The target is an HTH cro/C1-type domain-containing protein.

Target sequence: MSKKTIKVSELPTFDPARYLRDDKDIAAYLTQVIEDGDFSELAQALGVAARARGMTQIAETTGIGRESLYKALRAGASPRFDTIAKVCKALGVRLVVQAKHPA

Starting nanobody (VHH) sequence: QVQLVESGGGLVQPGGSLRLSCAASGRLFSYTILNWVRQPPGKGLEWVSGILGQKGRKTYADSVEGRFTIIRDNDKKMVYLQMTSLKTEDTAVYYCARTTLFSLYLDYEGQGTQVTVSS

The predicted pose of the binder on its target:
Amino acid sequence: MSKKTIKVSELPTFDPARYLRDDKDIAAYLTQVIEDGDFSELAQALGVAARARGMTQIAETTGIGRESLYKALRAGASPRFDTIAKVCKALGVRLVVQAKHPA
Amino acid sequence: QVQLVESGGGLVQPGGSLRLSCAASGRLFSYTILNWVRQPPGKGLEWVSGILGQKGRKTYADSVEGRFTIIRDNDKKMVYLQMTSLKTEDTAVYYCARTTLFSLYLDYEGQGTQVTVSS
């Protein structure tokens, strides 16, 4: 069975920015990524959220250089937790820890 | 890799309703956008609707907004397109496609499901 692809540039009505319009959307997106338990994707998810806000604005708010943010927030990256926390704060969201019930 | 298989197409009259289904062969991750795209006869592919994760934002092409509703159920591994007030210009093969935010591509693997809106 062959897999087919469509370039996003060939679908002008598809606009990924429409999915992350405000802080509530970003919080829901990041929470869903974390709840999936696939933490290897968290850096990329933060990068997607940061680009939706504007990487220049996130860089200014966090004090992290733009190039450093791109590298830290790409797929497969392992950013320091303080970087993750700064980016979340700049995105208008908080990381919280909740207890899990014993299995 | 996860396969997406469409069903539920058919022949309906203008003004009618139809519900398309998309069955996934594996887990639907919440960081994915699941989409409906369609190919009208003799034309290229056209994006119709998308949903980010199970509880995330739903989006629609202007031509279908107010008439179509996308529904996603990760537990059942299903995506639906509830279509109402169908028009002849909605006639197309409908495909279920997967992407992530700011990916360069949408991926699809199914044969699609034919929707024909005709008097």

All structures and binding effects described here are computed predictions rather than measurements.

The first mutant carries S30D and L101R. Binder S30 hydrogen-bonds to target D36, and binder L101 nestles among target P16, Y19, L20, Y29 and V48. With these substitutions, binding is expected to decrease relative to the starting design, which remains the current lead. No reliable bound structure emerges, but aspartate may repel target D36, and arginine probably suits the hydrophobic pocket poorly.

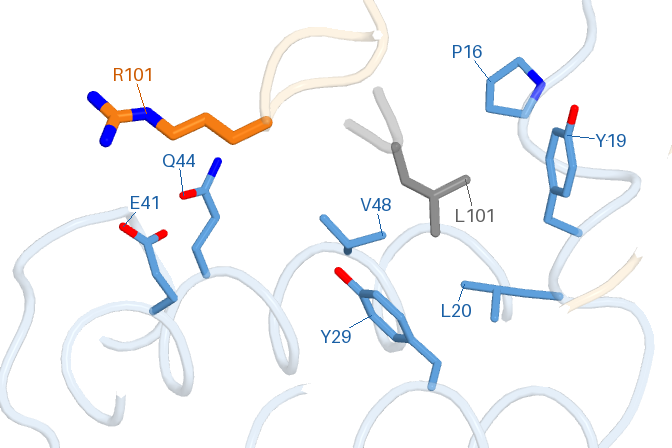
L101R overlaid on the starting pose, with the old side chain gray, the new one orange, and target residues including Y19, L20 and Y29 blue. Only one of the repeated predictions is pictured each time, with dashes for its possible hydrogen bonds; a bond that most other predictions lack is treated as absent in the text.

Binder R27 hydrogen-bonds to the backbone of target D36, while binder G50 just grazes target Y19. Consider R27S with G50R, a pair predicted to worsen binding greatly. The mutant cannot be placed with confidence; one possibility is that arginine finds no room beside target Y19.

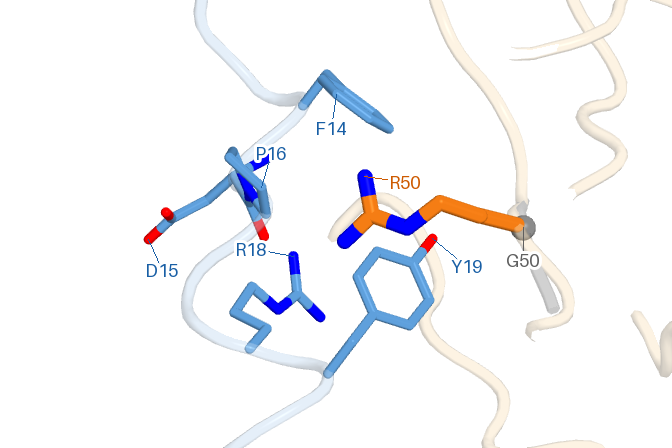
G50R overlaid on the earlier pose, with target F14, R18 and Y19.

Next come R57K and Y108F. Binder R57 forms salt bridges with target D22 and D25, and binder Y108 lies against target K4 and I6. The binder with both substitutions is predicted to underperform the current lead. Its contacts are uncertain, though lysine may bridge two carboxylates less well than arginine's broad guanidinium group.

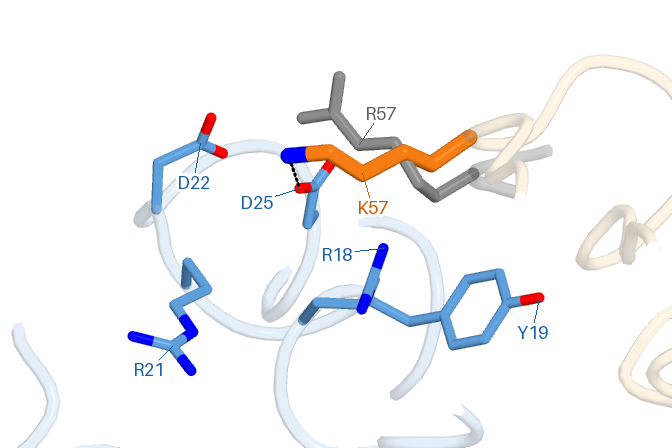
R57K with target Y19, R21, D22 and D25.

F29L, I33F, G53L and R98K arrive together. Binder F29 and G53 brush target D36 and Q32 respectively, binder I33 rests on target Y19, and binder R98 sits near the similarly charged target K3. Once all four are made, binding is expected to fall far below that of the current lead. Crowding of target Y19 by the new phenylalanine is plausible, but there is no dependable structure to show it.

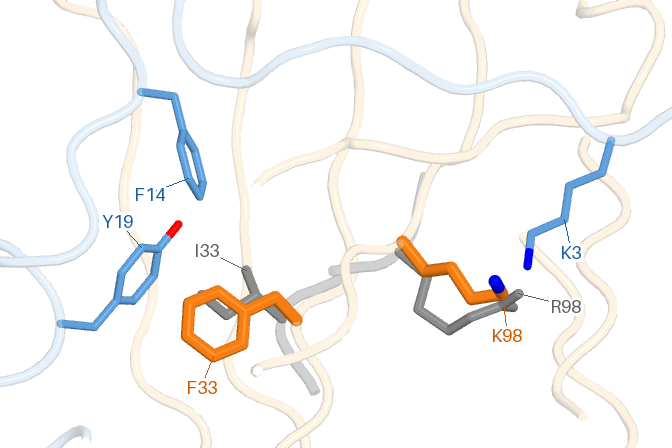
I33F and R98K overlaid on the earlier pose, with target K3, F14 and Y19.

Binder G50 lies beside target Y19, and binder L106 pairs its backbone with target I6 while touching target I6, L11 and F14. Consider G50S with L106F, which worsens predicted binding. Serine adds a hydrogen bond to target Y19 and phenylalanine reaches target V8, but other contacts disappear, including that of binder L52 with target Y29. The local gains may come at the expense of the wider fit.

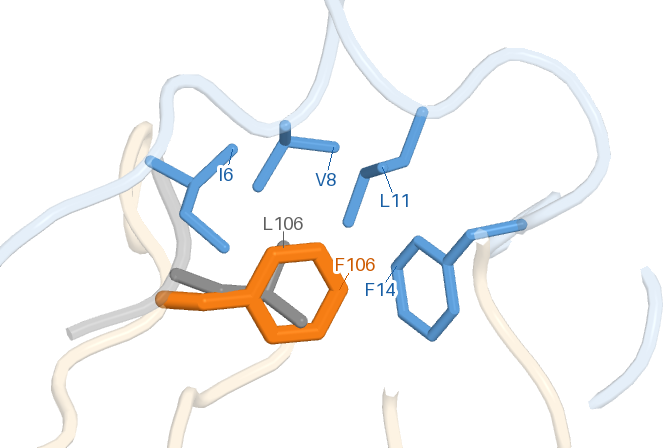
L106F with target I6, V8, L11 and F14.

R98D reverses the binder's charge near target K3, and L106I reshapes the side chain touching target I6, L11 and F14. This binder roughly matches the current lead in predicted binding and is not kept. Aspartate finds no lasting partner, while isoleucine keeps the backbone bond to target I6 and touches target V8 and L11. Either both changes matter little or their effects cancel.

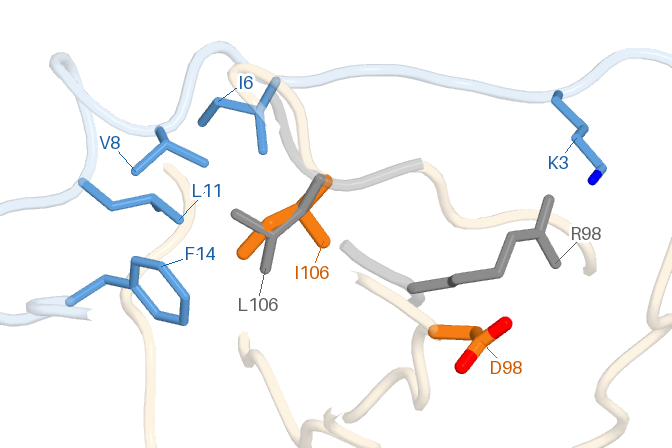
L106I and R98D with target K3, I6, V8, L11 and F14.

Another mutant combines L28I, I33V, Q54L and Y105E. Binder L28 has no steady partner, binder I33 and Y105 touch target Y19 and T5 respectively, and the backbone of binder Q54 hydrogen-bonds to target Q32. With this set, binding is expected to increase over the current lead, and all four are carried forward. Valine and glutamate preserve the old contacts, while leucine loses the hydrogen bond. Binder Y31 gains contact with target Q32, D36 and G37, so the benefit may be indirect.

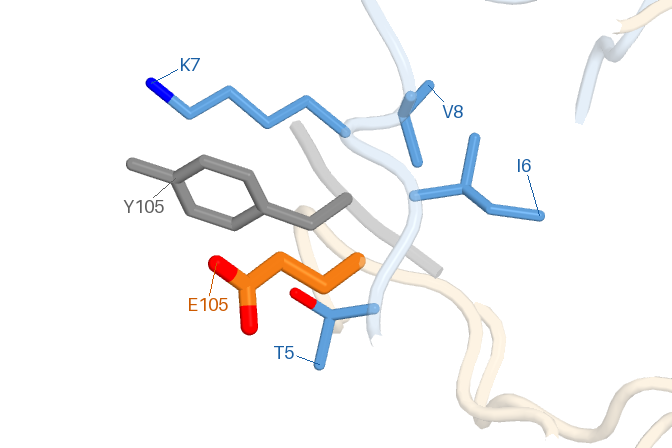
Y105E with target T5, I6, K7 and V8.

Binder S30 still hydrogen-bonds to target D36, and binder L101 fills the pocket around target L20 and Y29. Consider S30L with L101T, which sharply worsens modelled binding. No trustworthy pose results. Leucine cannot replace serine's side-chain hydrogen bond, and threonine is probably too short and polar for the pocket.

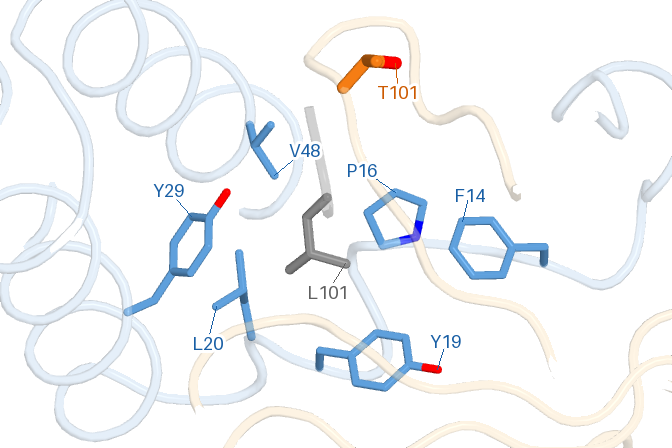
L101T overlaid on the earlier pose, with target P16, Y19, L20, Y29 and V48.

Y31Q and L104E follow. Binder Y31 spreads across target Y29, Q32, V33, D36 and G37 and hydrogen-bonds to target E41; binder L104 pairs its backbone with target V8. The binder with these substitutions is computed to bind less well than the current lead. Both hydrogen bonds survive, but glutamine covers less surface, and binder F102 loses target E41 and A45. The tyrosine ring's packing therefore seems to matter.

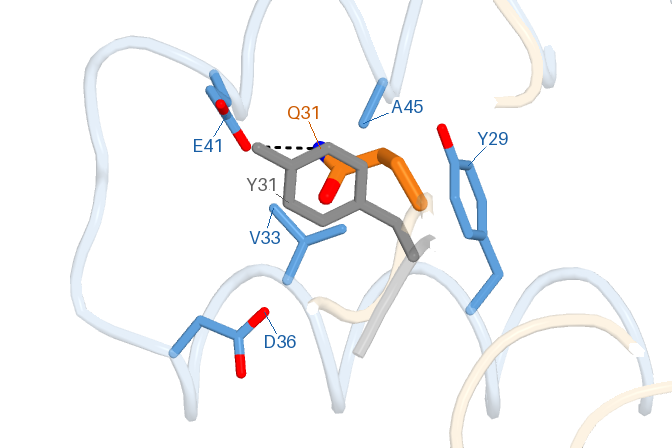
Y31Q with target Y29, V33, D36 and E41, the old binder overlaid on the new pose.

Y31N alters the same broadly packed tyrosine, and Y108F removes a hydroxyl from the binder ring touching target K4 and I6. Once both are made, binding is expected to drop steeply relative to the current lead. Phenylalanine retains the old contacts, whereas asparagine hardly reaches target Y29 and makes no bond to target E41. Binder position 31 is the likelier cause.

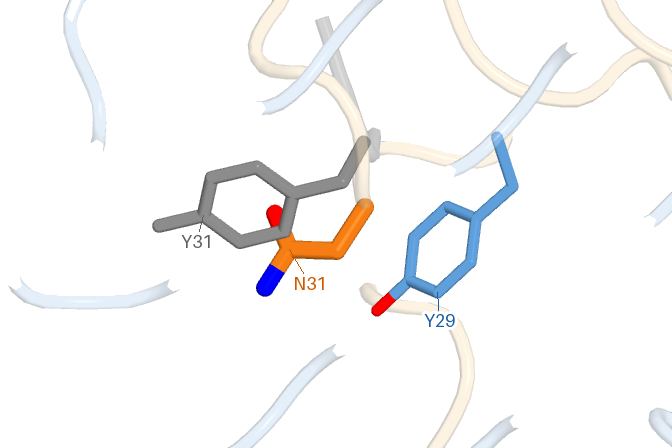
Y31N with target Y29, the old binder overlaid on the new pose.

Binder N35 hydrogen-bonds to target Y19, and binder L52 leans on target Y19 and Y29. Consider N35Q with L52Y, predicted to weaken binding severely. The bound arrangement is unresolved, but both side chains grow and may overfill the space around target Y19.

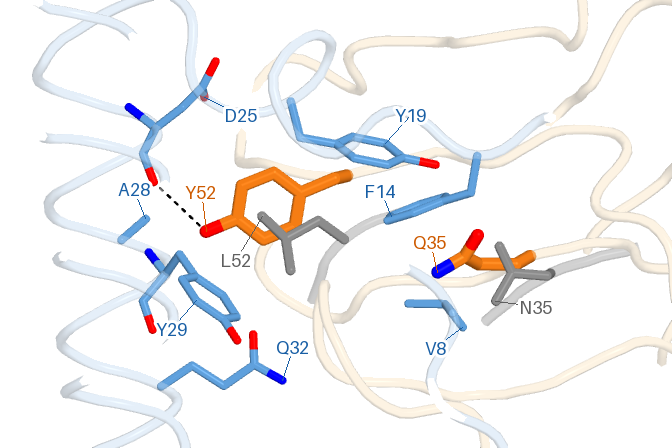
L52Y and N35Q with target F14, Y19, Y29 and Q32.

S30G removes the binder side chain beside target Q32 and D36, while L104Q changes a residue whose backbone bonds to target V8. This binder is predicted to outbind the current lead and takes its place. Glycine bonds to target D36 through its backbone, glutamine keeps the backbone pairing, and binder W47 gains a hydrogen bond to target Y19. Glycine may let the loop settle more comfortably, though neither substitution is tested alone.

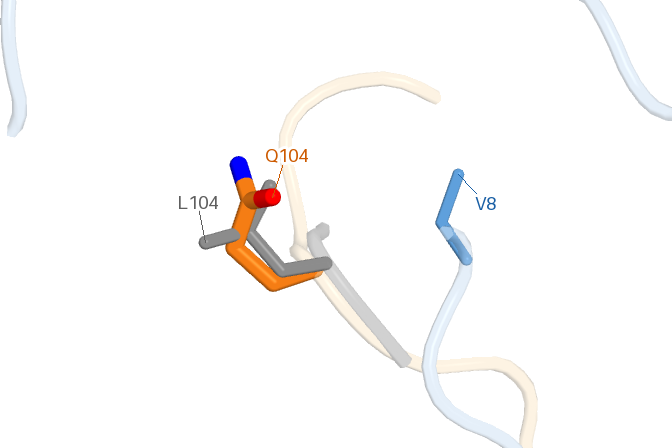
L104Q with target V8.

G50W and L106M revisit the binder glycine skimming target Y19 and the leucine against target I6, L11 and F14. With this pair, binding is expected to decrease greatly from the current lead. No convincing complex is found. As with arginine and serine earlier, a side chain at binder position 50 may simply lack room.

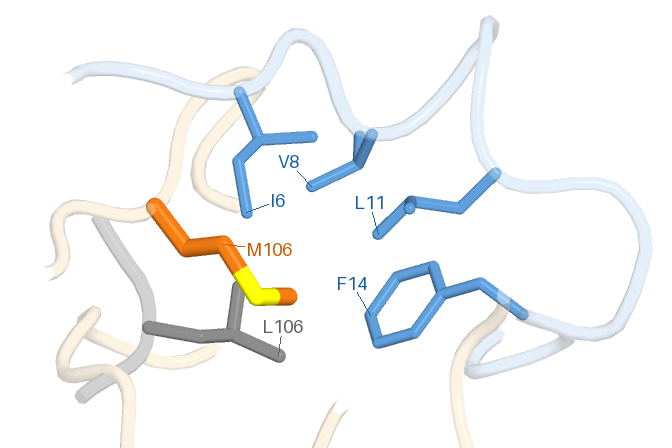
L106M with target I6, V8, L11 and F14.

Binder T32 makes no persistent contact, while binder L106 sits on target I6, L11 and F14. Consider T32D with L106F, which improves predicted binding, so both join the current lead. Aspartate also lacks a partner; phenylalanine keeps leucine's contacts and adds target V8. Fuller coverage of this hydrophobic patch may help, which would implicate G50S in the earlier L106F mutant, although the backgrounds differ and T32D could contribute.

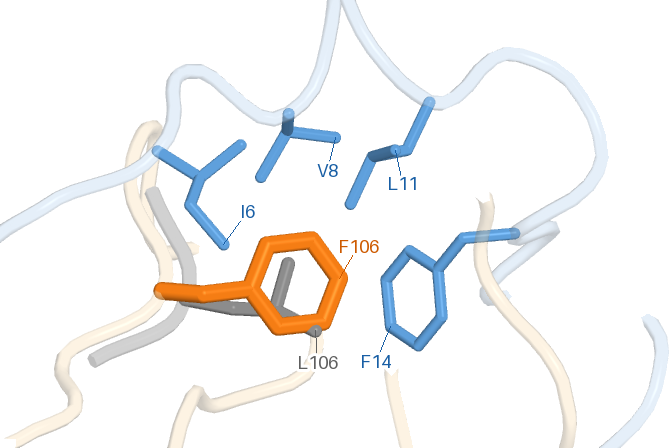
L106F among target I6, V8, L11 and F14.

Next are G30T and L52V. Binder G30 bonds through its backbone to target D36, and binder L52 spans target Y19 and Y29. The binder with this pair is predicted to fall far short of the current lead. Threonine still hydrogen-bonds to target D36, but valine no longer reaches target Y29. Lost packing, a more constrained loop, or both could be responsible.

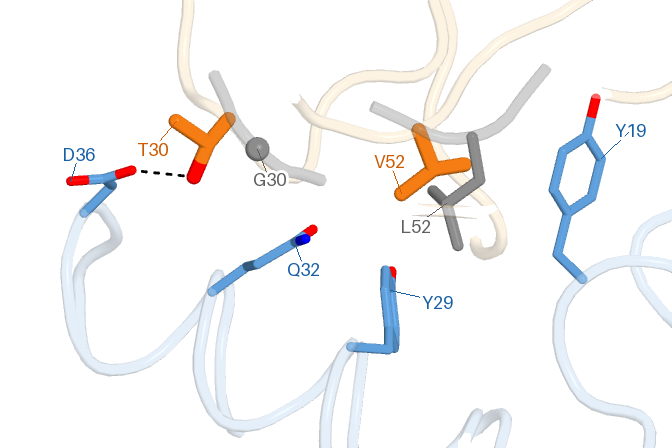
G30T and L52V with target Y19, Y29, Q32 and D36.

Y31R, L52D, F102G and F106I are made together. Binder Y31 covers the surface around target V33, binder L52 touches target Y19 and Y29, binder F102 meets target E41, Q44 and A45, and binder F106 covers target I6, V8, L11 and F14. With all four, binding is expected to decline sharply from the current lead. Arginine forms salt bridges with target D36 and E41, but the other three positions all lose packing, which the new charge pairs apparently cannot offset.

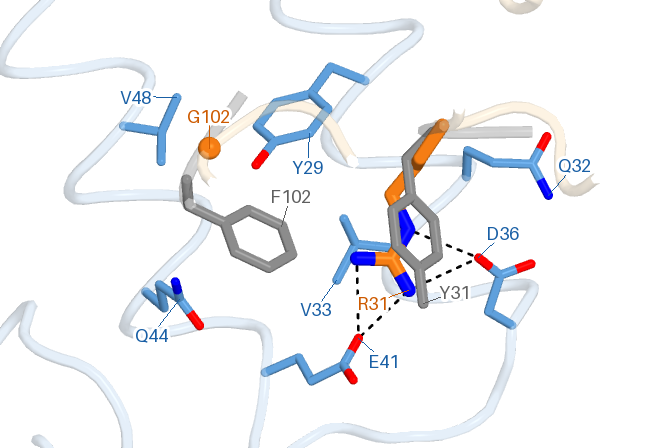
Y31R and F102G with target Y29, D36, E41, Q44 and V48.

The best design overall is the T32D/L106F mutant, which also inherits L28I, S30G, I33V, Q54L, L104Q and Y105E. It is predicted to bind far better than the starting nanobody, with moderate confidence in its modelled interface.

Final sequence: QVQLVESGGGLVQPGGSLRLSCAASGRIFGYDVLNWVRQPPGKGLEWVSGILGLKGRKTYADSVEGRFTIIRDNDKKMVYLQMTSLKTEDTAVYYCARTTLFSQEFDYEGQGTQVTVSS

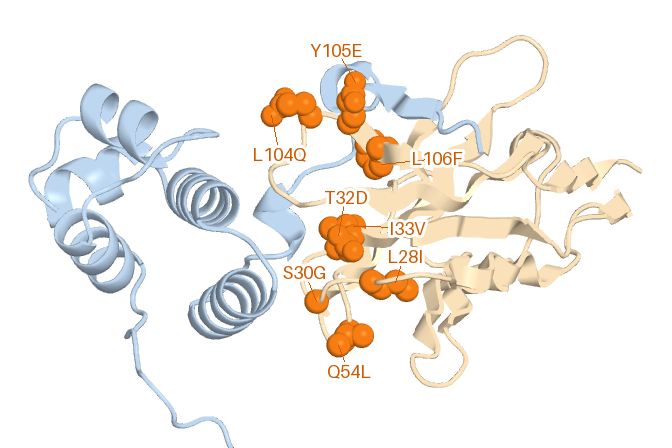
The whole final complex, with the target pale blue, the binder pale orange and side chains that differ from the start as orange spheres.

The predictions favor a binder that pairs its backbone at positions 104, 106 and 108 with target V8, I6 and K4. Polar side chains are tolerated at binder 104 and 105, while a hydrophobic one such as phenylalanine suits 106. Elsewhere they favor binder Y31 spread over the surface around target V33 and E41, binder L52 and L101 against target Y19 and Y29, binder F102 on target Q44 and A45, and binder R57 beside target D22 and D25. Glycine is preferred at binder 30 and 50.

Because substitutions always come in groups, the lessons for single positions are inferences. On the binder, the predictions argue against adding a side chain at 50, exceeding serine's size at 30, giving up the ring at 31, or trading the leucines at 52 and 101 for charged, shorter or bulkier residues. Extra hydrogen bonds and salt bridges do not appear to repay lost packing.